# A minibinder against a GPP34 family phosphoprotein

The target is a GPP34 family phosphoprotein from Bacillales, or possibly one domain of it: MLKNLSIPQEFVLLALDSETNMLKSIFRMHVGLYTVMACIVELSINGNVTFEDDDTVRISNSASTGEKYLDRLLEIITAEKPKKLKEWVSYFYYFKQKEIYKMVIESLADKGVLEIENTEVLFIVPVKKYLDVANTRNHIVEKIRAELLEHGNVEDHTLALVLFLNIKNMLNDYFSDYEQKTLKQKLEILRKEDIYKKIRTIYTALINLDSGI

The starting binder has 94 residues: SENITEDEAIELLKEKIRPALEAGDNGDSEAEFMRLAGAAQRFAKRHEKHFEDNKDLMELHAALEQYLYGDMDPDREIIALILRLMLEILDRMQ

The predicted pose of the binder on its target:
């Protein structure tokens, strides 16, 4: 049975290394940070948070989301002083991204989408491997094709996911050079969408932090 | 990134690994060891196309990433073990 997954759950699944079944580095590729920021975008789409005119993130519905990692993120946002989106990028750059990221992984395992295997490289180096036991990555890729490559309405969920994938140069793991060119052209057409602008704000804030500005 | 040959990539990666192992053996601070291990990991990632056909080396590189930045708790002895195993494989590739 196919599961409806959140943007951060789909992003983390597509971040698996297909040859090693290990997750890409949470710090070096900012997988952990973008996973947390995808959670904020998910909360916005679902109506739990809103953005004020100055991009301040406000809680508009604090009821339980049904997902522990989203509830935890709401708890963190509530406990801190109100911040603009770019200030949340700075906060999670230094704090708590690993906690949220691990909870997203656990949610996927709890749903039976991932199986976590504790095993060894060369029989002696303990590692964790993550197995996509439901073929969920393929279903996500086909949804992207149906919405962005073939035509039709592009939902905010899918736009956000593809923007995160594009920023992290993950599209080449799943799409041909021709498909990537078409995807990027579609994204350019959609650049005025609010979701696009928010994810560009996240990207710009992160680039500034990496450069030490 | 810089275009280098496979033989150059092997030698340069070994040159990144050896100082990390020496720091570990000499009892240098954990911060210095982790910095040197990180430099080796970053070099291997940047030039991974030269190594991608060696499955064991790629698995060890992914494990190193897990211990430095990822899901495994940092463990100096295991990181040093990973680096030694990578060095042995690199020696055999020549």
């Amino acid at each position: 049975m196919l599961k409806n997954l959140s943007i951060p759950q789909e992003f983390v699944l597509l971040a698996l290394d297909s040859e090693t079944n290990m997750l890409k580095s949470i710090f070096r590729m900012h997988v952990g940070l973008y996973t947390v920021m995808a959670c904020i975008v998910e909360l916005s789409i679902n109506g739990n948070v809103t953005f004020e005119d100055d991009d301040t993130v406000r809680i508009s519905n604090s009821a339980s989301t049904g997902e522990k990692y989203l509830d935890r993120l709401l708890e963190i946002i509530t406990a801190e002083k109100p911040k603009k989106l770019k200030e949340w990028v700075s906060y999670f750059y230094y704090f708590k991204q690993k906690e949220i990221y691990k909870m997203v992984i656990e949610s996927l395992a709890d749903k039976g989408v991932l199986e976590i295997e504790n095993t060894e490289v060369l029989f002696i180096v303990p590692v964790k491997k993550y197995l996509d036991v439901a073929n969920t990555r393929n279903h996500i890729v086909e949804k992207i094709r149906a919405e962005l490559l073939e035509h039709g309405n592009v939902e905010d969920h899918t736009l956000a996911l593809v923007l995160f994938l594009n920023i992290k140069n993950m599209l080449n793991d799943y799409f041909s050079d021709y498909e990537q060119k078409t995807l990027k052209q579609k994204l350019e057409i959609l650049r005025k969408e609010d979701i696009y602008k928010k994810i560009r704000t996240i990207y710009t804030a992160l680039i500034n932090l990496d450069s030490g500005i | 990134s810089e275009n280098i040959t496979e033989d150059e990539a092997i030698e340069l990666l070994k040159e990144k690994i050896r100082p990390a192992l020496e720091a570990g053996d000499n009892g240098d601070s954990e911060a210095e060891f982790m910095r040197l291990a990180g430099a080796a990991q970053r070099f291997a990632k940047r030039h991974e196309k030269h190594f991608e056909d060696n499955k064991d080396l790629m698995e060890l590189h992914a494990a190193l990433e897990q211990y430095l930045y990822g899901d495994m708790d940092p463990d100096r002895e295991i990181i040093a073990l990973i680096l030694r195993l990578m060095l042995e494989i690199l020696d055999r590739m020549q």

The site combines a helical patch around target S25 and R28, a loop bearing M22, and a largely strand-forming stretch from V121 to Y130, rich in hydrophobic side chains. Binder helix 3 spans these features, with helix 2 beside target R28 and helix 4 against target I124 and V125.

All structures and outcomes here are computed predictions, unverified by experiment. Each variant is made from and compared with the template, the best design so far.

## Helices 3 and 4 across the site

Y67L/I78V is predicted to be deleterious. In the template, binder Y67 rests against target P126 and hydrogen-bonds to its backbone, while binder I78 grazes target V125 and P126. The variant cannot be placed reliably, so its contacts are unknown. Leucine lacks the tyrosine ring and hydroxyl, a plausible cost, although the shortening at position 78 may contribute.

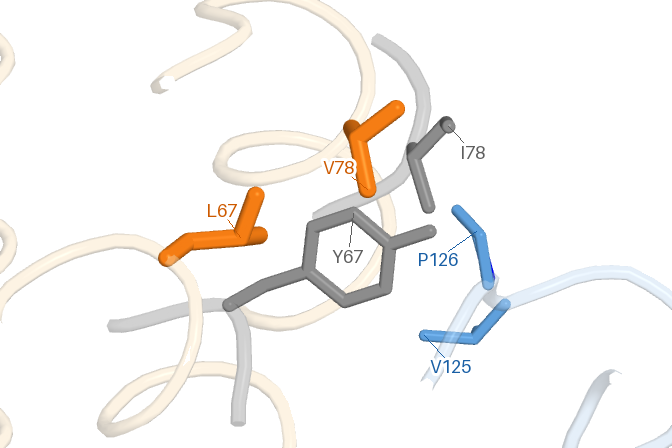
Binder Y67L/I78V beside target V125 and P126, with old side chains in gray, new ones in orange and target residues in blue. The close-ups each come from a single predicted structure, whose polar contacts are dashed; the description keeps to bonds found in a majority of the models.

E65Y, on helix 3, is also predicted to be deleterious. The glutamate lies against target S25 and hydrogen-bonds to its backbone. Tyrosine keeps the packing, extends it to target I26 and moves the hydrogen bond to the I26 backbone. The wider contact brings no gain, suggesting that this position suits a slimmer, acidic side chain.

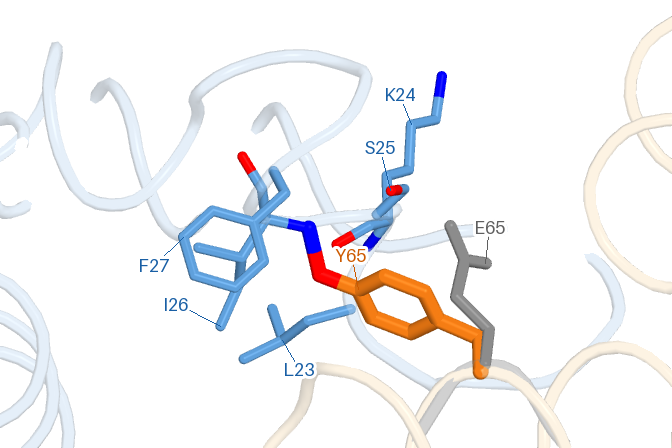
Binder E65Y with the target segment from L23 to F27.

For Y69V/L81F, the predicted effect is strongly deleterious. Binder Y69 normally covers target S25 and R28, and binder L81 meets target I124 and V125. The variant has no dependable binding geometry. Valine may fall short of one patch, or phenylalanine may crowd the other; the pair cannot separate these possibilities.

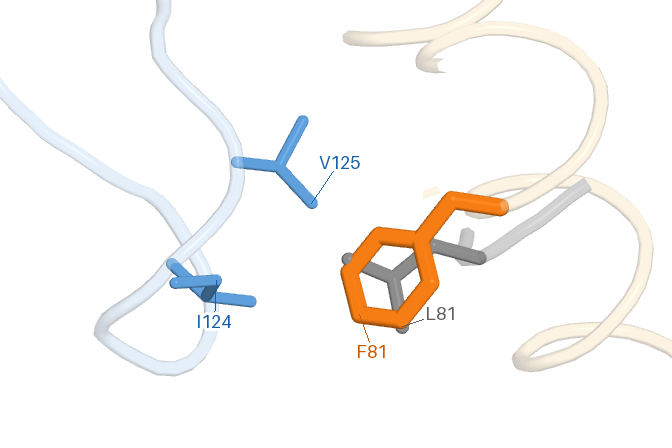
Binder L81F next to target I124 and V125.

A63L alone is predicted to be strongly deleterious. This helix 3 alanine makes only glancing contact with target M22, V121, V125 and V127. That might look like a cavity to fill, but leucine leaves the binder's placement uncertain. I infer that a small side chain lets the helix sit close to the target.

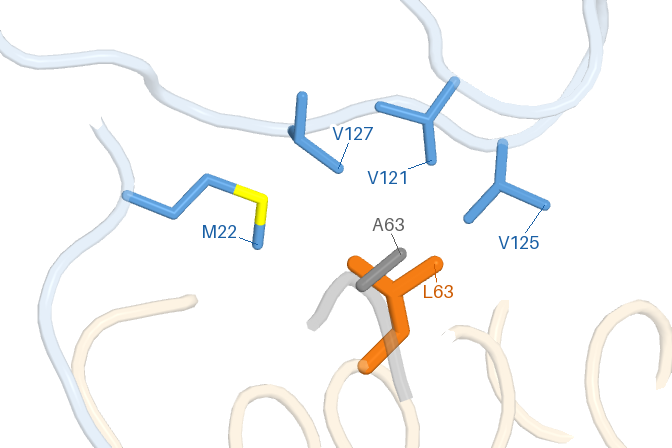
Binder A63L among target M22, V121, V125 and V127.

The prediction for L81Y, on helix 4, is likewise strongly deleterious. Leucine offers a compact hydrophobic surface to target I124 and V125, whereas tyrosine yields no trustworthy complex. Together with the variant containing L81F, this suggests that an aromatic ring fits poorly here.

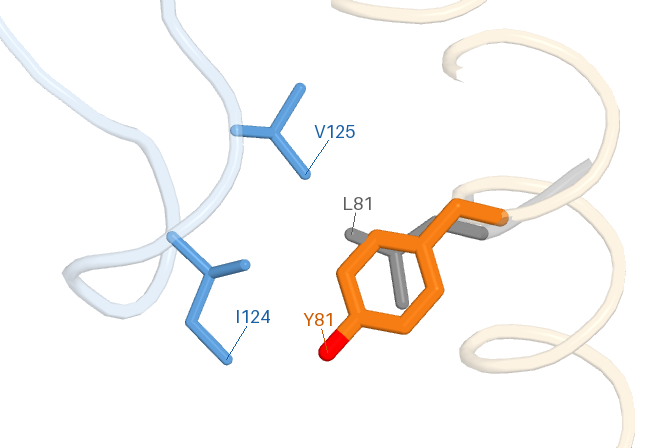
Binder L81Y beside target I124 and V125.

E65M/D71N is predicted to be deleterious. Binder E65 hydrogen-bonds to the backbone of target S25, and binder D71, in the loop after helix 3, to target Y130. Both carboxylates disappear from a region near basic target residues, which could be the cost. The new contacts cannot be assigned, and neither substitution can be singled out.

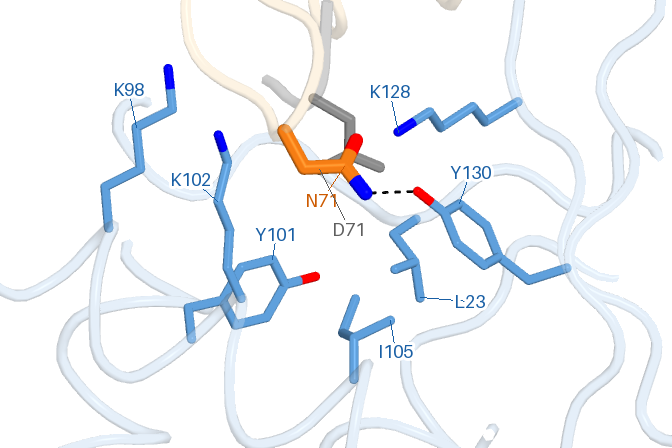
Binder D71N with nearby target residues including K98, Y101, K128 and Y130.

## Helix 2, helix 3 and the loop between them

R42S/L60N has a deleterious predicted effect. On helix 2, serine replaces a close approach between like charges, binder R42 and target R28, with a hydrogen bond to that target arginine. On helix 3, however, asparagine only skims target V121 and L122, which leucine covered. The lost hydrophobic packing plausibly outweighs any electrostatic relief.

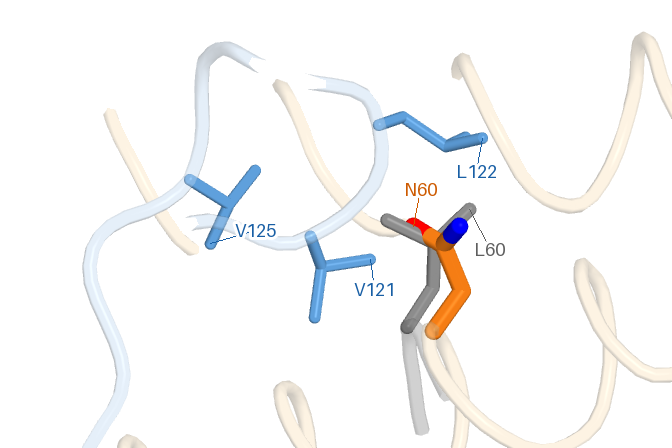
Binder L60N facing target V121, L122 and V125.

E52R is predicted to be neutral, and the template stays as it is. Neither side chain at this binder loop position makes a lasting target contact, which probably explains why even a charge reversal is tolerated.

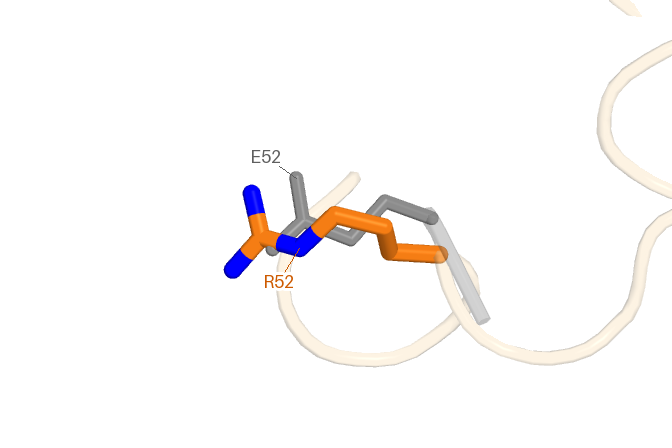
Binder E52R, with no target residue close enough to be drawn.

Q66Y, on helix 3, is predicted to be strongly deleterious. Glutamine links two parts of the site, touching target M22 and hydrogen-bonding to the backbone of target K128. With tyrosine, no convincing arrangement emerges. A large, rigid ring probably cannot reproduce the flexible amide's geometry.

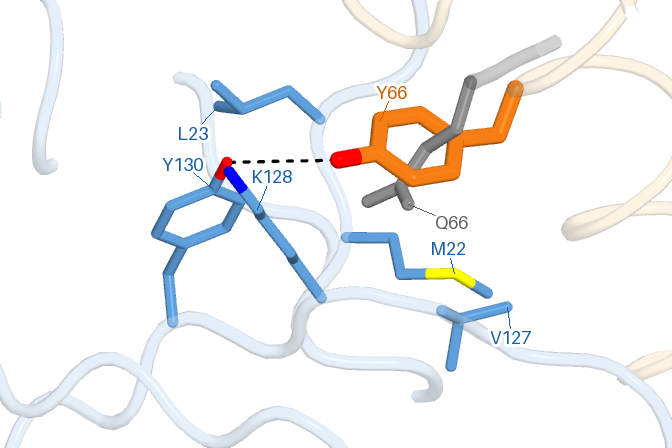
Binder Q66Y among target M22, L23, V127, K128 and Y130.

A strongly deleterious effect is also predicted for A63I/E65L, whose position on the target is unresolved. Isoleucine adds branched bulk where binder A63 just reaches target M22 and the strand valines. Leucine cannot replace the side-chain hydrogen bond from binder E65 to the target S25 backbone. The result agrees with crowding at position 63, though both substitutions may matter.

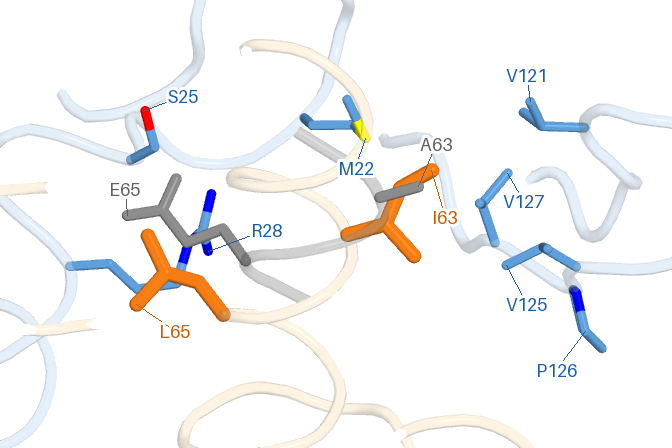
Binder A63I/E65L with target residues including M22, S25, R28, V121 and V127.

H47N/Y67Q is predicted to be deleterious. Binder H47, on helix 2, has no persistent target contact, whereas binder Y67 engages both the surface and the backbone of target P126. The variant's contacts are uncertain. Losing the aromatic ring is the likelier cause, but an effect of H47N on the binder's fold cannot be excluded.

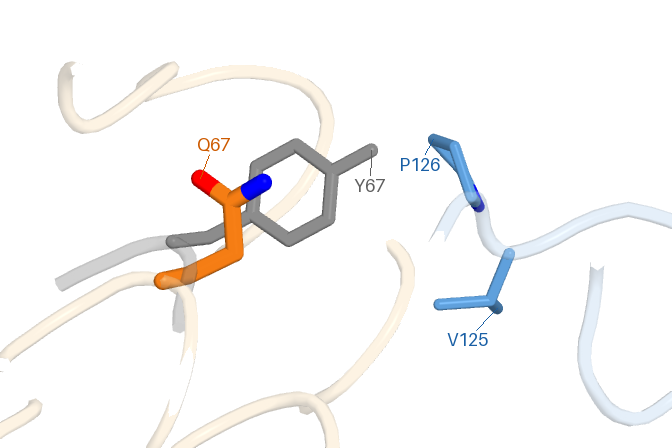
Binder Y67Q beside target V125 and P126.

M58W/E65Y, both on helix 3, is predicted to be deleterious as well. Binder M58 brushes target T20, while tryptophan lies against target F27. This time binder Y65 retains the hydrogen bond to the target S25 backbone and also touches I26. Elsewhere, binder A62 loses target T20, and the like-charge approach of binder R42 to target R28 disappears. These mixed changes do not clearly explain the result, but neither variant carrying Y65 improves on the template.

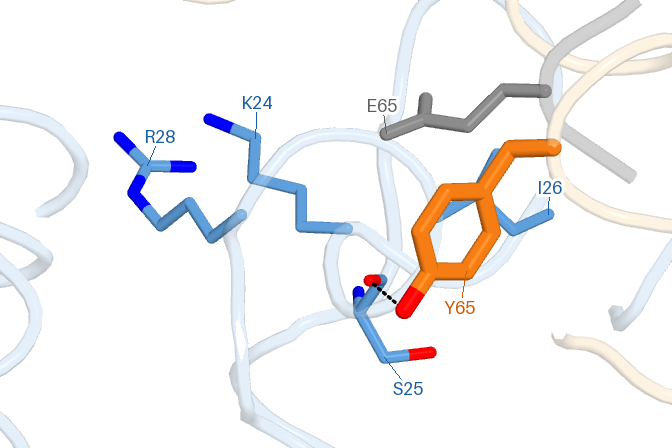
Binder E65Y with target K24, S25, I26 and R28.

With A63W/Y67I, the prediction is strongly deleterious, and no reliable complex forms in the model. The largest side chain replaces the alanine facing target M22, V121, V125 and V127, while isoleucine removes the hydroxyl that bonds to the target P126 backbone. Every enlargement of binder A63 has now accompanied a large setback, although only A63L isolates the position.

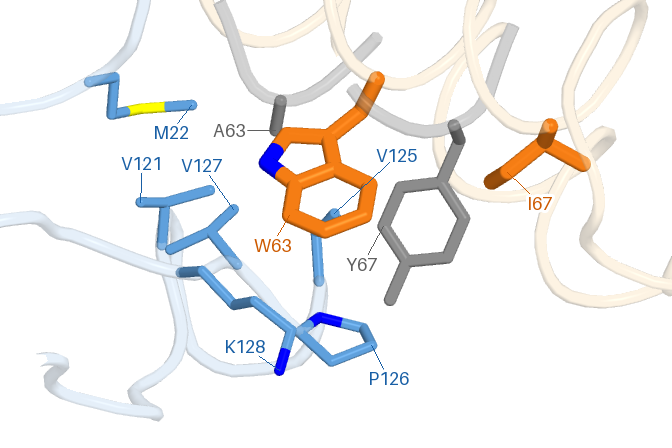
Binder A63W/Y67I facing target M22, V121 and the stretch from V125 to K128.

R42Q/A62T is predicted to be deleterious. Glutamine removes the positive charge beside target R28 but keeps little contact with it. Threonine touches target M22, where alanine met both T20 and M22. Binder D73 gains a salt bridge to target K102, and binder I78 settles against target P126, yet these do not compensate. Removing R42 has not helped in either pairing, although it is never tested alone.

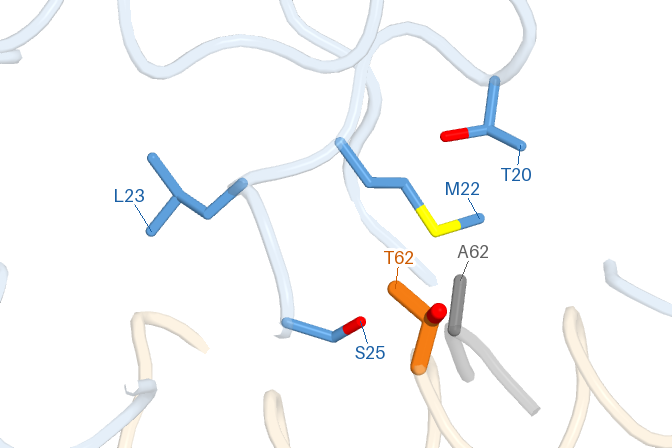
Binder A62T near target T20, M22, L23 and S25.

## Around the target's helical patch

K45Q is predicted to be strongly beneficial, and this variant becomes the template. On helix 2, lysine has no stable target contact, but glutamine rests against target S25 and hydrogen-bonds to its backbone. Binder E65 gains a hydrogen bond to target S25 and packing against R28, and binder Q66 now meets target V127. The like-charge approach between binder R42 and target R28 disappears, as does the contact of binder A62 with target T20. A neutral amide probably suits this basic neighborhood better than lysine and helps helix 3 seat itself.

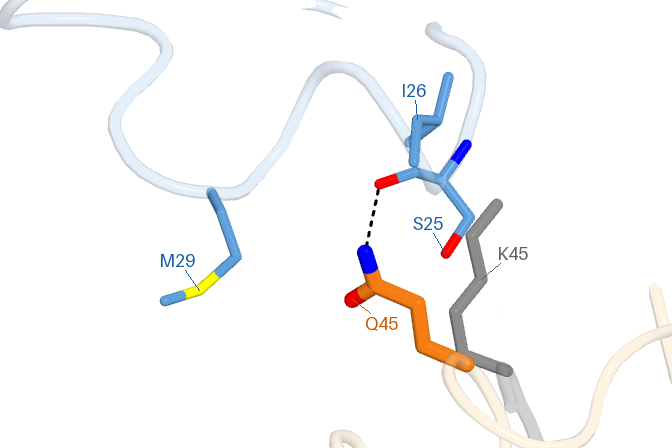
Binder K45Q beside target S25, I26 and M29.

On this template, Q45W/E59F is predicted to be deleterious. Tryptophan keeps the hydrogen bond to the target S25 backbone but shifts its packing to target M29. On helix 3, phenylalanine retains target V121 and adds T20 and M22, while giving up the glutamate's salt bridge to target K129. Binder Y69 also loses its packing against target R28. The added hydrophobic contact apparently does not repay these losses.

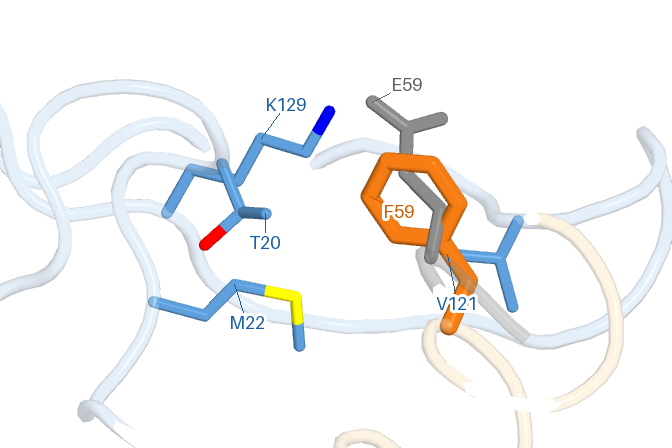
Binder E59F with target T20, M22, V121 and K129.

G70E, in the loop after helix 3, has a deleterious predicted effect. Glycine grazes target K98, and glutamate adds only faint contacts with target V31 and Y101, while binder M72 loses target V127. No salt bridge appears despite the nearby lysine. Glycine may permit a loop conformation that holds M72 in place.

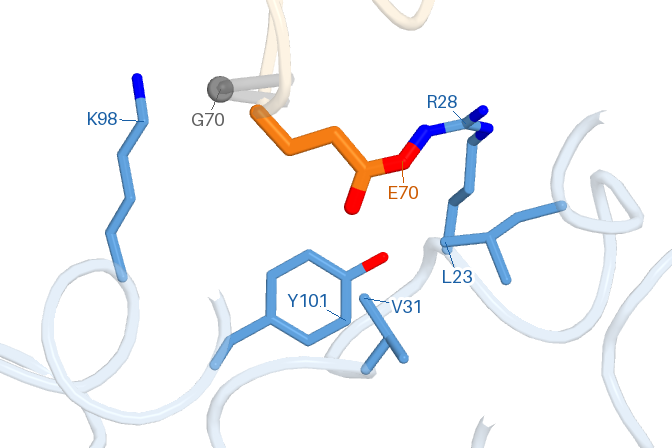
Binder G70E near target L23, R28, V31, K98 and Y101.

I17L/Q41N is predicted to be beneficial, and both substitutions are kept. Binder position 17, on helix 1, has no sustained target contact before or after. Binder Q41, on helix 2, hydrogen-bonds to target R28 in the starting design but only brushes target S25 in this template, and the shorter asparagine makes no lasting contact. Binder Q45 also loses its packing against target S25. The contacts do not explain the gain; an adjustment within the binder is possible, but neither substitution can take the credit alone.

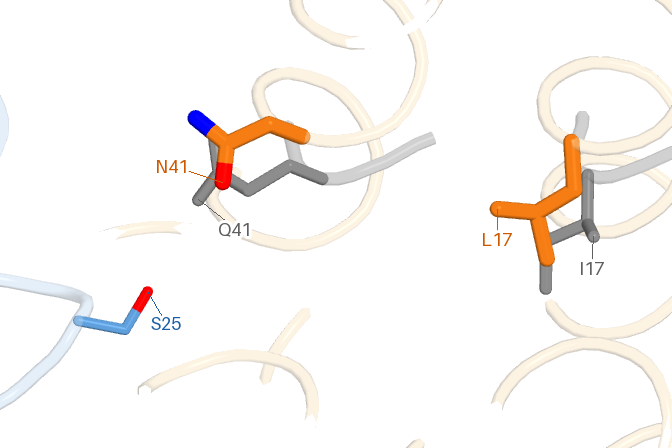
Binder I17L/Q41N with target S25.

## The interface as a whole

The best design carries I17L/Q41N/K45Q, a combination predicted to be strongly beneficial relative to the start: SENITEDEAIELLKEKLRPALEAGDNGDSEAEFMRLAGAANRFAQRHEKHFEDNKDLMELHAALEQYLYGDMDPDREIIALILRLMLEILDRMQ

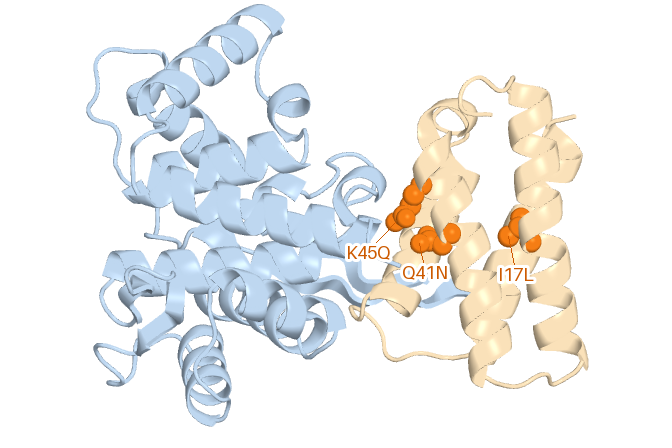
The final complex, with the target in pale blue, the binder in pale orange and side chains that differ from the start as orange spheres.

Along the target's strands, the predictions favor aliphatic packing: binder L60 against target V121 and L122, and binder I78, L81, I82 and L85 against target I124 to P126. Backbone hydrogen bonds accompany this packing, from binder Q66 to target K128 and from binder Y67 to target P126. An acidic residue at binder position 59 supplies the salt bridge to target K129.

At the helical patch, they favor polar side chains, most clearly glutamine at binder position 45 and glutamate at 65. In the final model, binder H61 and E65 hydrogen-bond to target S25, binder E48 bonds to the target I26 backbone, and binder Y69 lies against target R28. In the adjoining binder loop, D71 forms a salt bridge with target R28 and hydrogen-bonds to target Y101 and Y130, while binder M72 covers target P126 to K128.

The predictions also favor keeping binder A63 and G70 small and avoiding aromatic rings at positions 65, 66 and 81. Paired substitutions argue, less directly, against making binder L60 polar or replacing Y67 and Y69. On this target, extra bulk is generally disfavored, and the largest predicted gain comes from a neutral amide that reaches the target's backbone.